The starting design was an antibody Fv directed at an AsnC/Lrp ligand binding domain-containing transcription regulator from Nitrososphaerota. Every structure and outcome here came from a model's prediction, not from an experiment.

Target sequence: MENLFSTAFVLIMCKQDSATDVTNQLDDIDTVKEITTVDGPWRMIVKLESSNLDHIRDAIRYKLRRISGIETTLTLVKYMQ

Starting Fv: VH: EVQLVESGAEVKKPGSSVKVSCKASGYTFRFHIMHWVRQAPGQGLEWMGGIVPLFGLAYYAQKFQGRVTITADESTSTAYMELSSLRSEDTAVYYCAREASKYLGLLDVWGQGTTVTVSS VL: QSALTQPASVSGSLGQSVTISCTGTSSDVKDLDDASWYQQHPGKAPNLMIYEDKRASGVSNRFSGSKSGNTASLTISGLQAEDEADYYCSSLQYKFLVVFGGGTKLTVL

Backbone model:
């Protein structure tokens, strides 16, 4: 059976005092499954999952990218050979 | 000012390897994916692969899988692309290019290019 | 063959407008909403011009991008001699892989 889910992680650096606002907007994205708050230059790690890789890509392009409280992102996509 | 400065031109024999460097400055190196793109004489742009420097995670176009190795050294803000088992058709200009923040696959800053000539 | 098809060449007269197309040709290219455009002069690195419907910093408003379904277009109005260059479209493919079109040589007459 092929992998039924595709996974991406997005590391997010928030603008000052924006973390709560960013978290609330992330909760509205249906492919976002986990939001982990971390210490350091990155404020959160966001896990996206879907059986449709295009759905993850579109969630990042059209929803996550448009969140106003985000300063910088870094996206990691798991590739299979 | 964001800059990508690549290593100098190389002349190589078939069967050998080449390792091109790309030194980044003016931004936080580990926070941007670095891509490698080549261009044979008179030909178009061909994406080879990229690396997530924060984790050292590289990924490759299928055509180059097994022959190309992309690495990054955070301490020197330098990315590397090594291509092995060189053939004459690998003669090309090799570019590094930085992925823009928030825009997947968008290459907003390019190195000046490294000419690699493979000749017998 | 690239999954993105561009005409090999286009030409236009000084002061006129030209449009360069970029069309997805494989089942893996569903739309080109993320299309970007790069300009390359001979002997130089490519330079980002357009991403989606936006211009990169410092790019003249004579350059504009549009898209419809699996076709993206770059329009250059008021053609000038320095616009003579190669133009490449690019899009992120199915597995988050970067793909370039074959390139279009623009000749200004």
């Amino acid at each position: 059976m092929e992998n039924l889910f595709s996974t991406a992680f997005v590391l997010i650096m928030c603008k000052q005092d924006s973390a709560t606002d960013v978290t609330n907007q992330l909760d509205d994205i249906d492919t976002v499954k986990e939001i982990t708050t971390v210490d350091g230059p990155w404020r959160m790690i966001v896990k996206l999952e879907s059986s449709n890789l295009d759905h993850i890509r579109d969630a990042i392009r059209y929803k996550l990218r448009r969140i106003s409280g985000i300063e910088t992102t870094l996206t990691l996509v798991k590739y299979m050979q | 000012e964001v800059q990508l400065v690549e290593s100098g031109a190389e002349v190589k024999k078939p069967g050998s390897s080449v390792k091109v460097s790309c030194k980044a400055s003016g931004y936080t190196f580990r926070f941007h994916i670095m891509h490698w793109v080549r261009q044979a004489p008179g030909q178009g742009l061909e994406w080879m692969g990229g690396i997530v420097p924060l984790f050292g995670l590289a990924y490759y176009a299928q055509k180059f899988q097994g022959r190309v190795t992309i690495t990054a050294d955070e301490s020197t803000s330098t990315a590397y692309m090594e291509l092995s088992s060189l053939r004459s058709e690998d003669t090309a200009v090799y570019y590094c290019a930085r992925e823009a923040s928030k825009y997947l696959g968008l290459l907003d800053v390019w190195g000046q290019g490294t000419t690699v000539t493979v000749s017998s | 063959q690239s999954a993105l098809t561009q005409p090999a060449s286009v030409s236009g007269s000084l002061g006129q407008s030209v449009t360069i197309s970029c069309t997805g040709t494989s089942s893996d290219v569903k739309d080109l909403d993320d299309a970007s455009w790069y300009q390359q002069h001979p002997g130089k690195a490519p330079n980002l011009m357009i991403y989606e419907d936006k211009r990169a910093s410092g790019v003249s408003n004579r350059f504009s991008g549009s898209k419809s379904g699996n076709t993206a277009s770059l329009t250059i109005s008021g053609l000038q001699a320095e616009d003579e260059a190669d133009y490449y479209c690019s899009s992120l493919q199915y597995k988050f892989l970067v793909v370039f079109g074959g390139g279009t040589k623009l000749t200004v007459l």

Numbering runs sequentially along each chain, without an antibody scheme, and binder residues are always marked heavy or light. Heavy CDR-H1 and CDR-H2 covered a hydrophobic target patch made of L11, M13, P41, W42, L74 and L76, while CDR-H3 reached target I60, R65, I70 and T75. The light chain mostly faced the helical side, pairing acidic residues with target R61 and R65. This design was the first reference, the running best on which each variant was built and judged.

The first variant combined heavy S to H at position 101 with heavy K to W at position 102. The model said the pair weakened the interface. Heavy S101 had grazed target strand residues 71 to 73, and heavy K102 had hydrogen bonded to the backbone of target I70. The variant could not be placed reliably, so crowding by the two rings is only a plausible explanation.

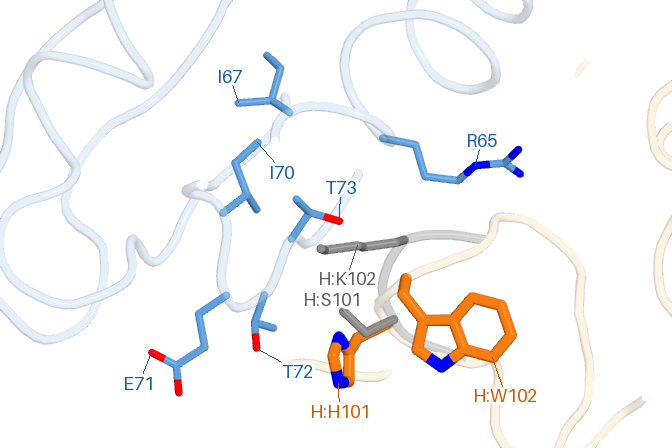
Heavy S101H and K102W laid onto the earlier pose near target R65 and I70 to T73, with old side chains gray, new ones orange and target residues blue. These views use one predicted model apiece and draw its polar contacts as dashes; some don't hold up in repeat predictions, and the text doesn't count them.

Heavy F to I at position 31 was predicted to be neutral for binding. The phenylalanine had rested against target M13, P41 and W42, whereas isoleucine kept only W42. A smaller hydrophobe apparently sufficed.

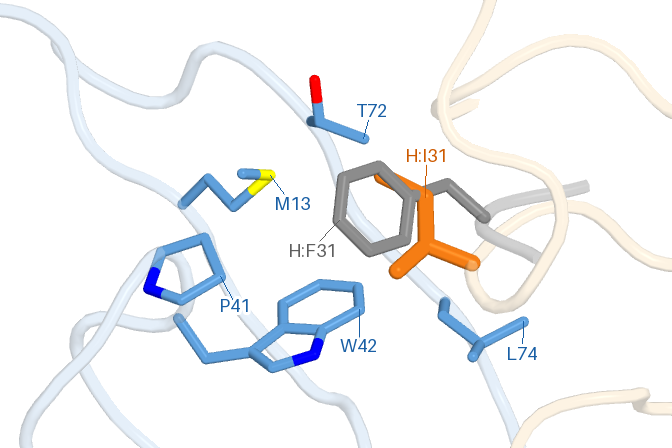
Heavy F31I with target M13, P41 and W42.

For light F to E at position 96, predicted affinity declined from the reference. This CDR-L3 ring had nestled among target L53, R57, I60 and V77. No trustworthy pose emerged for glutamate, but burying a charge among mostly greasy neighbors was probably costly, even with an arginine nearby.

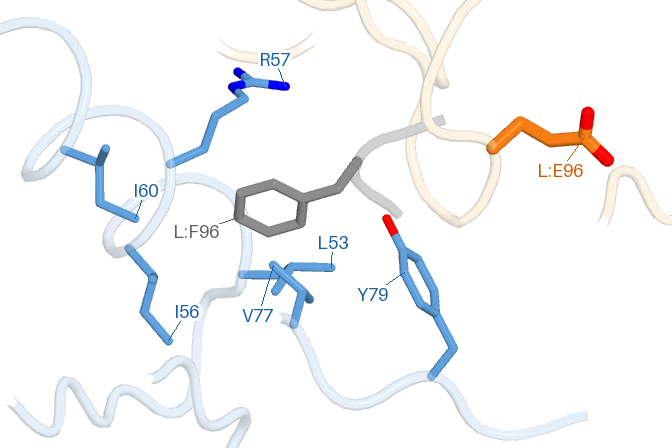
Light F96E laid onto the earlier pose among target L53, R57, I60 and V77.

With light L to Q at position 97, the modelled hold on the target was stronger. Leucine had only brushed target Y79 and glutamine made no steady contact, so the contacts did not explain the gain. This variant became the reference.

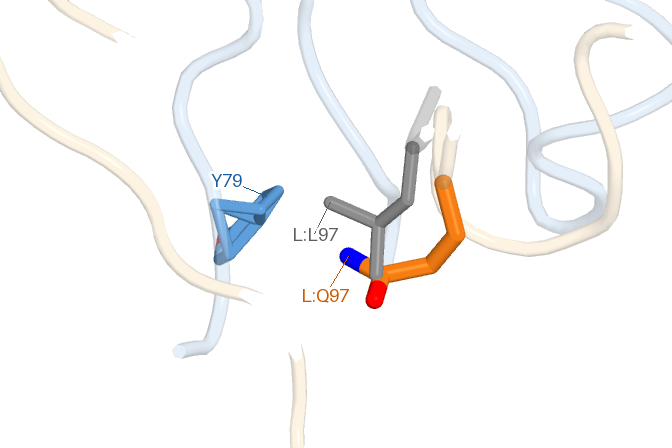
Light L97Q with target Y79.

Next came heavy V to A at position 52 with heavy F to V at position 55, which the model said strengthened the interface. In CDR-H2, heavy V52 had lain against target L74 and L76, and heavy F55 against target L11 and L76. Afterward the alanine hardly reached target L76, the new valine still leaned on it, and heavy L57 joined in. Smaller side chains may have let the loop settle better on the strands, though neither mutation was tested alone. Both were carried forward.

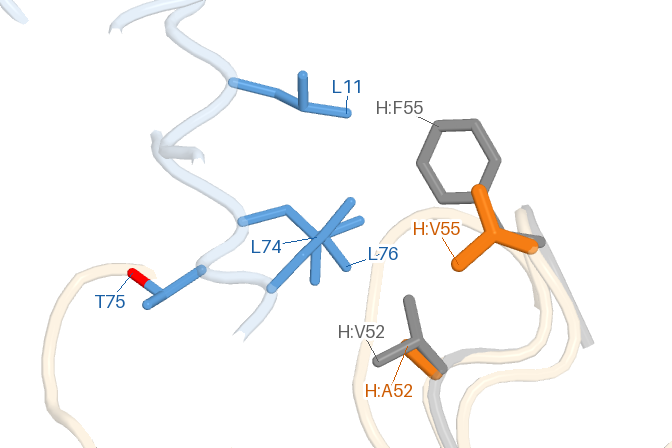
Heavy V52A and F55V with target L11, L74 and L76.

The computed verdict on heavy R to T at position 30 was stabilizing. Both CDR-H1 side chains only skimmed target L74, and the one new feature, light D31 approaching the likewise negative target D58, would hardly help. The contacts left this gain unexplained, and the threonine joined the reference.

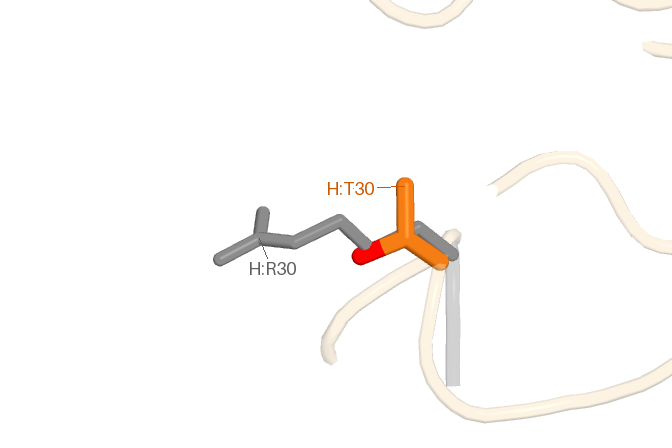
Heavy R30T, with no target residue close enough to draw.

Pairing heavy K to W at position 102 with light L to Y at position 92 brought a large decline in predicted affinity. The lysine had lain along target R65 and T72 while bonding to the I70 backbone. Light L92 had touched target R57 and used its own backbone to hydrogen bond with target R57 and R61. Either ring could have disrupted these arrangements, but the variant had no dependable pose.

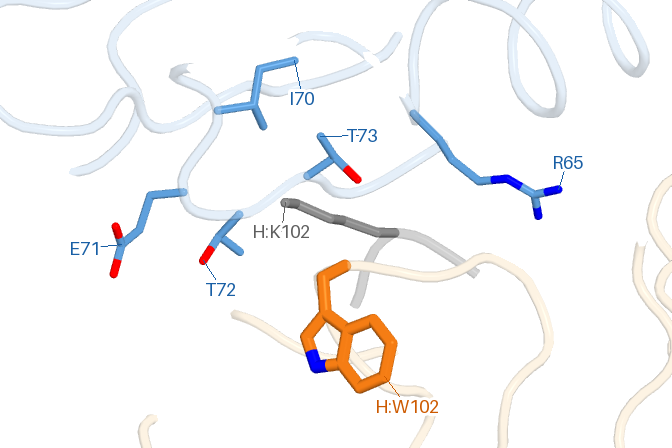
Heavy K102W with target R65, I70 and T72.

With light K to R at position 30 and light Y to F at position 94, the predicted hold was essentially unchanged. Light position 30 went from glancing contact with target D54 and R57 to nothing steady. Light F94 sat against target D54 as tyrosine had, suggesting the hydroxyl was dispensable. Losses elsewhere, including the salt bridge from light D31 to target R61, carried no evident net cost. The reference stayed.

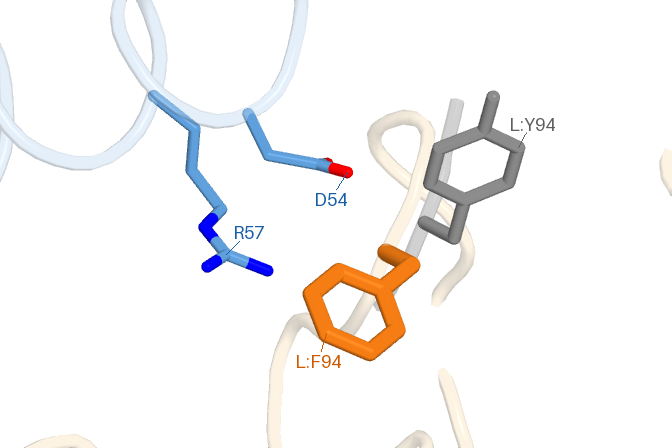
Light Y94F with target D54 and R57.

Heavy A to P at position 58 plus light K to G at position 30 left binding about the same, according to the model. The alanine had been at the fringe of target Y79, the lysine at the fringe of target D54 and R57, and neither replacement held a contact. Both positions looked peripheral, and neither mutation was kept.

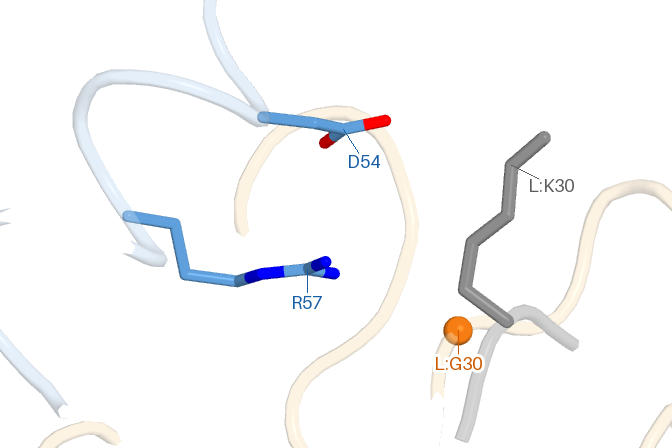
Light K30G with target D54 and R57.

Heavy T to I at position 30 with heavy L to Q at position 104 was predicted to be strongly destabilizing for binding. Heavy position 30 remained barely within reach of target L74. Heavy L104 had spanned target I60 and T75, while glutamine hydrogen bonded to T75 and lost I60. Giving up hydrophobic packing for a polar group seems the likelier cause, although the mutations were not separated.

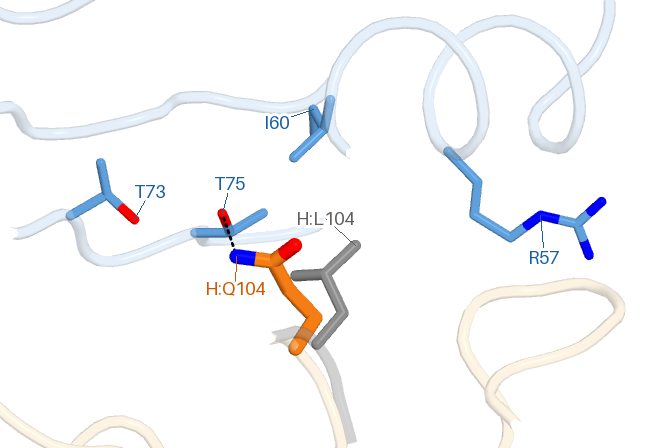
Heavy L104Q with target I60, T73 and T75.

For heavy S to Y at position 101, expected affinity fell below the reference. By this stage the serine was hydrogen bonding to target T72 and the backbone of T73. Tyrosine merely rested on T72, which suggests that added bulk could not replace a small hydroxyl held close to the strand.

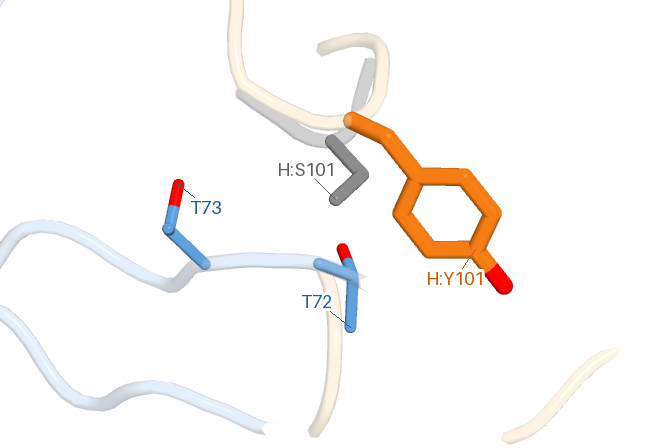
Heavy S101Y with target T72 and T73.

With light K to I at position 95, the computed hold was weaker. Lysine had only grazed target L53 and D54, and isoleucine packed against L53. However, light F96 lost target L53, light Y94 lost target D54, and heavy Y59 lost target Y79. The local gain apparently came at the expense of the surrounding aromatics.

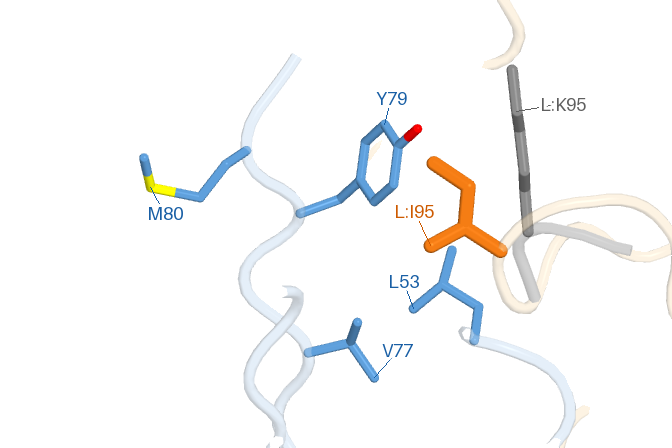
Light K95I with target L53, V77 and Y79.

The model said light D to Q at position 31 left binding much as it was. This CDR-L1 aspartate had formed a salt bridge with target R61 while sitting near target D58, and glutamine scarcely touched either. Losing an attraction and a repulsion together may have evened out. The reference kept its aspartate.

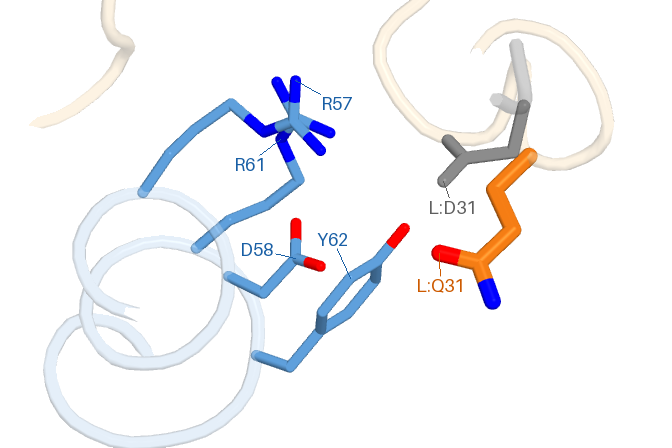
Light D31Q with target D58, R61 and Y62.

For light K to R at position 30 with light L to F at position 92, the predicted verdict was destabilizing. Arginine gained a salt bridge to target D54 but came close to the positive target R57. Phenylalanine still touched R57, yet its backbone no longer hydrogen bonded to target R57 and R61. Since the same arginine had been tolerated in another pair, suspicion falls on the phenylalanine, without proof.

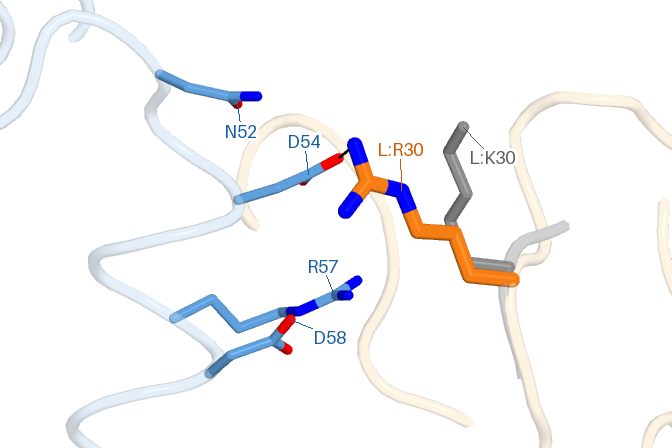
Light K30R with target D54, R57 and D58.

Light D to W at position 31 gave no real departure from the reference in predicted affinity. Tryptophan just brushed target R57, giving up both the bridge to target R61 and the proximity to D58. That fit the same cancellation as glutamine, and it was not kept either.

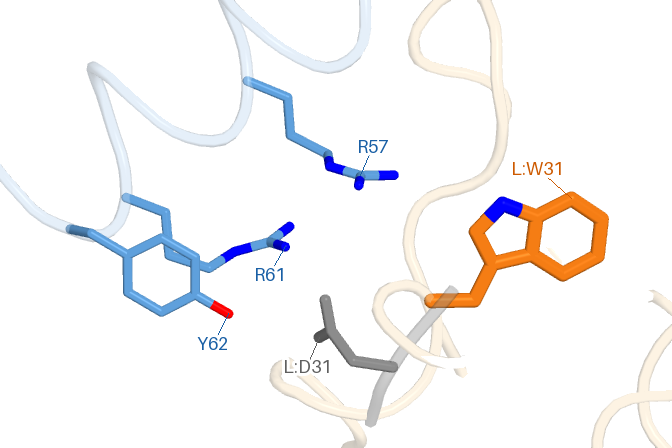
Light D31W with target R57, R61 and Y62.

With heavy Y to W at position 59 and heavy K to W at position 102, the modelled hold was far weaker. Heavy position 59 lost its contact with target Y79, while heavy W102 lacked the bond to target I70 and hardly reached R65. Target R65 gained contact with heavy L104 but lost heavy Y103 and its salt bridge to light E52. Every variant containing heavy W102 did worse, which implicates it, though it never appeared alone.

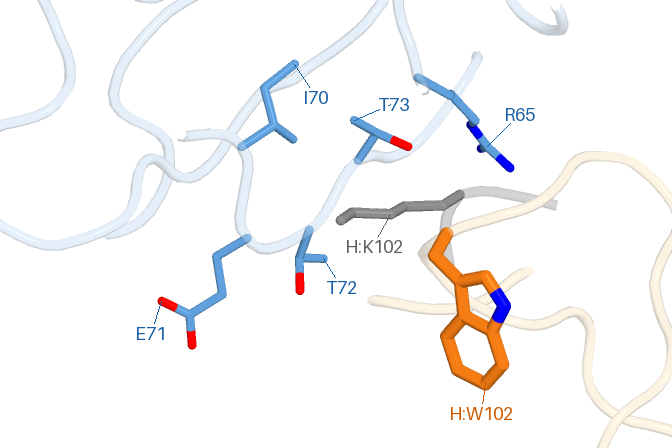
Heavy K102W beside target R65, I70, E71 and T72.

The best design overall carried light L to Q at position 97, heavy V to A at position 52, heavy F to V at position 55 and heavy R to T at position 30. It was predicted to bind far better than the start, with a confidently modelled interface.

Final Fv: VH: EVQLVESGAEVKKPGSSVKVSCKASGYTFTFHIMHWVRQAPGQGLEWMGGIAPLVGLAYYAQKFQGRVTITADESTSTAYMELSSLRSEDTAVYYCAREASKYLGLLDVWGQGTTVTVSS VL: QSALTQPASVSGSLGQSVTISCTGTSSDVKDLDDASWYQQHPGKAPNLMIYEDKRASGVSNRFSGSKSGNTASLTISGLQAEDEADYYCSSLQYKFQVVFGGGTKLTVL

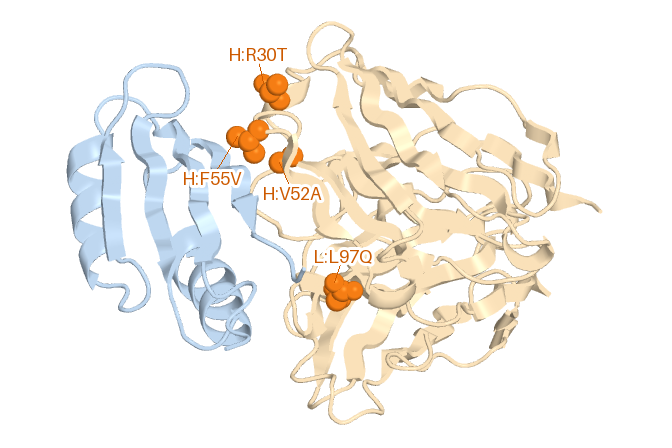
The whole final complex, with the target pale blue, the binder pale orange and side chains that differ from the start as orange spheres.

Against this target, the predictions favored a CDR-H3 with a small hydroxyl at heavy 101 for target T72 and T73, lysine at heavy 102 for the target I70 backbone, and an aliphatic side chain at heavy 104 for target I60 and T75. On the helical side they favored a hydrophobic ring at light 96, leucine at light 92 and lysine over isoleucine at light 95. Light D34 and E52 supplied salt bridges to target R61 and R65, though neither was varied.

Over target L76, smaller hydrophobes at heavy 52 and 55 were preferred as a pair. Threonine at heavy 30 and glutamine at light 97 helped for reasons the contacts did not show, while heavy 31, light 30 and light 31 tolerated change. The predictions argued against bulky aromatics at heavy 101, heavy 102 and light 92, a negative charge at light 96, and probably a polar side chain at heavy 104.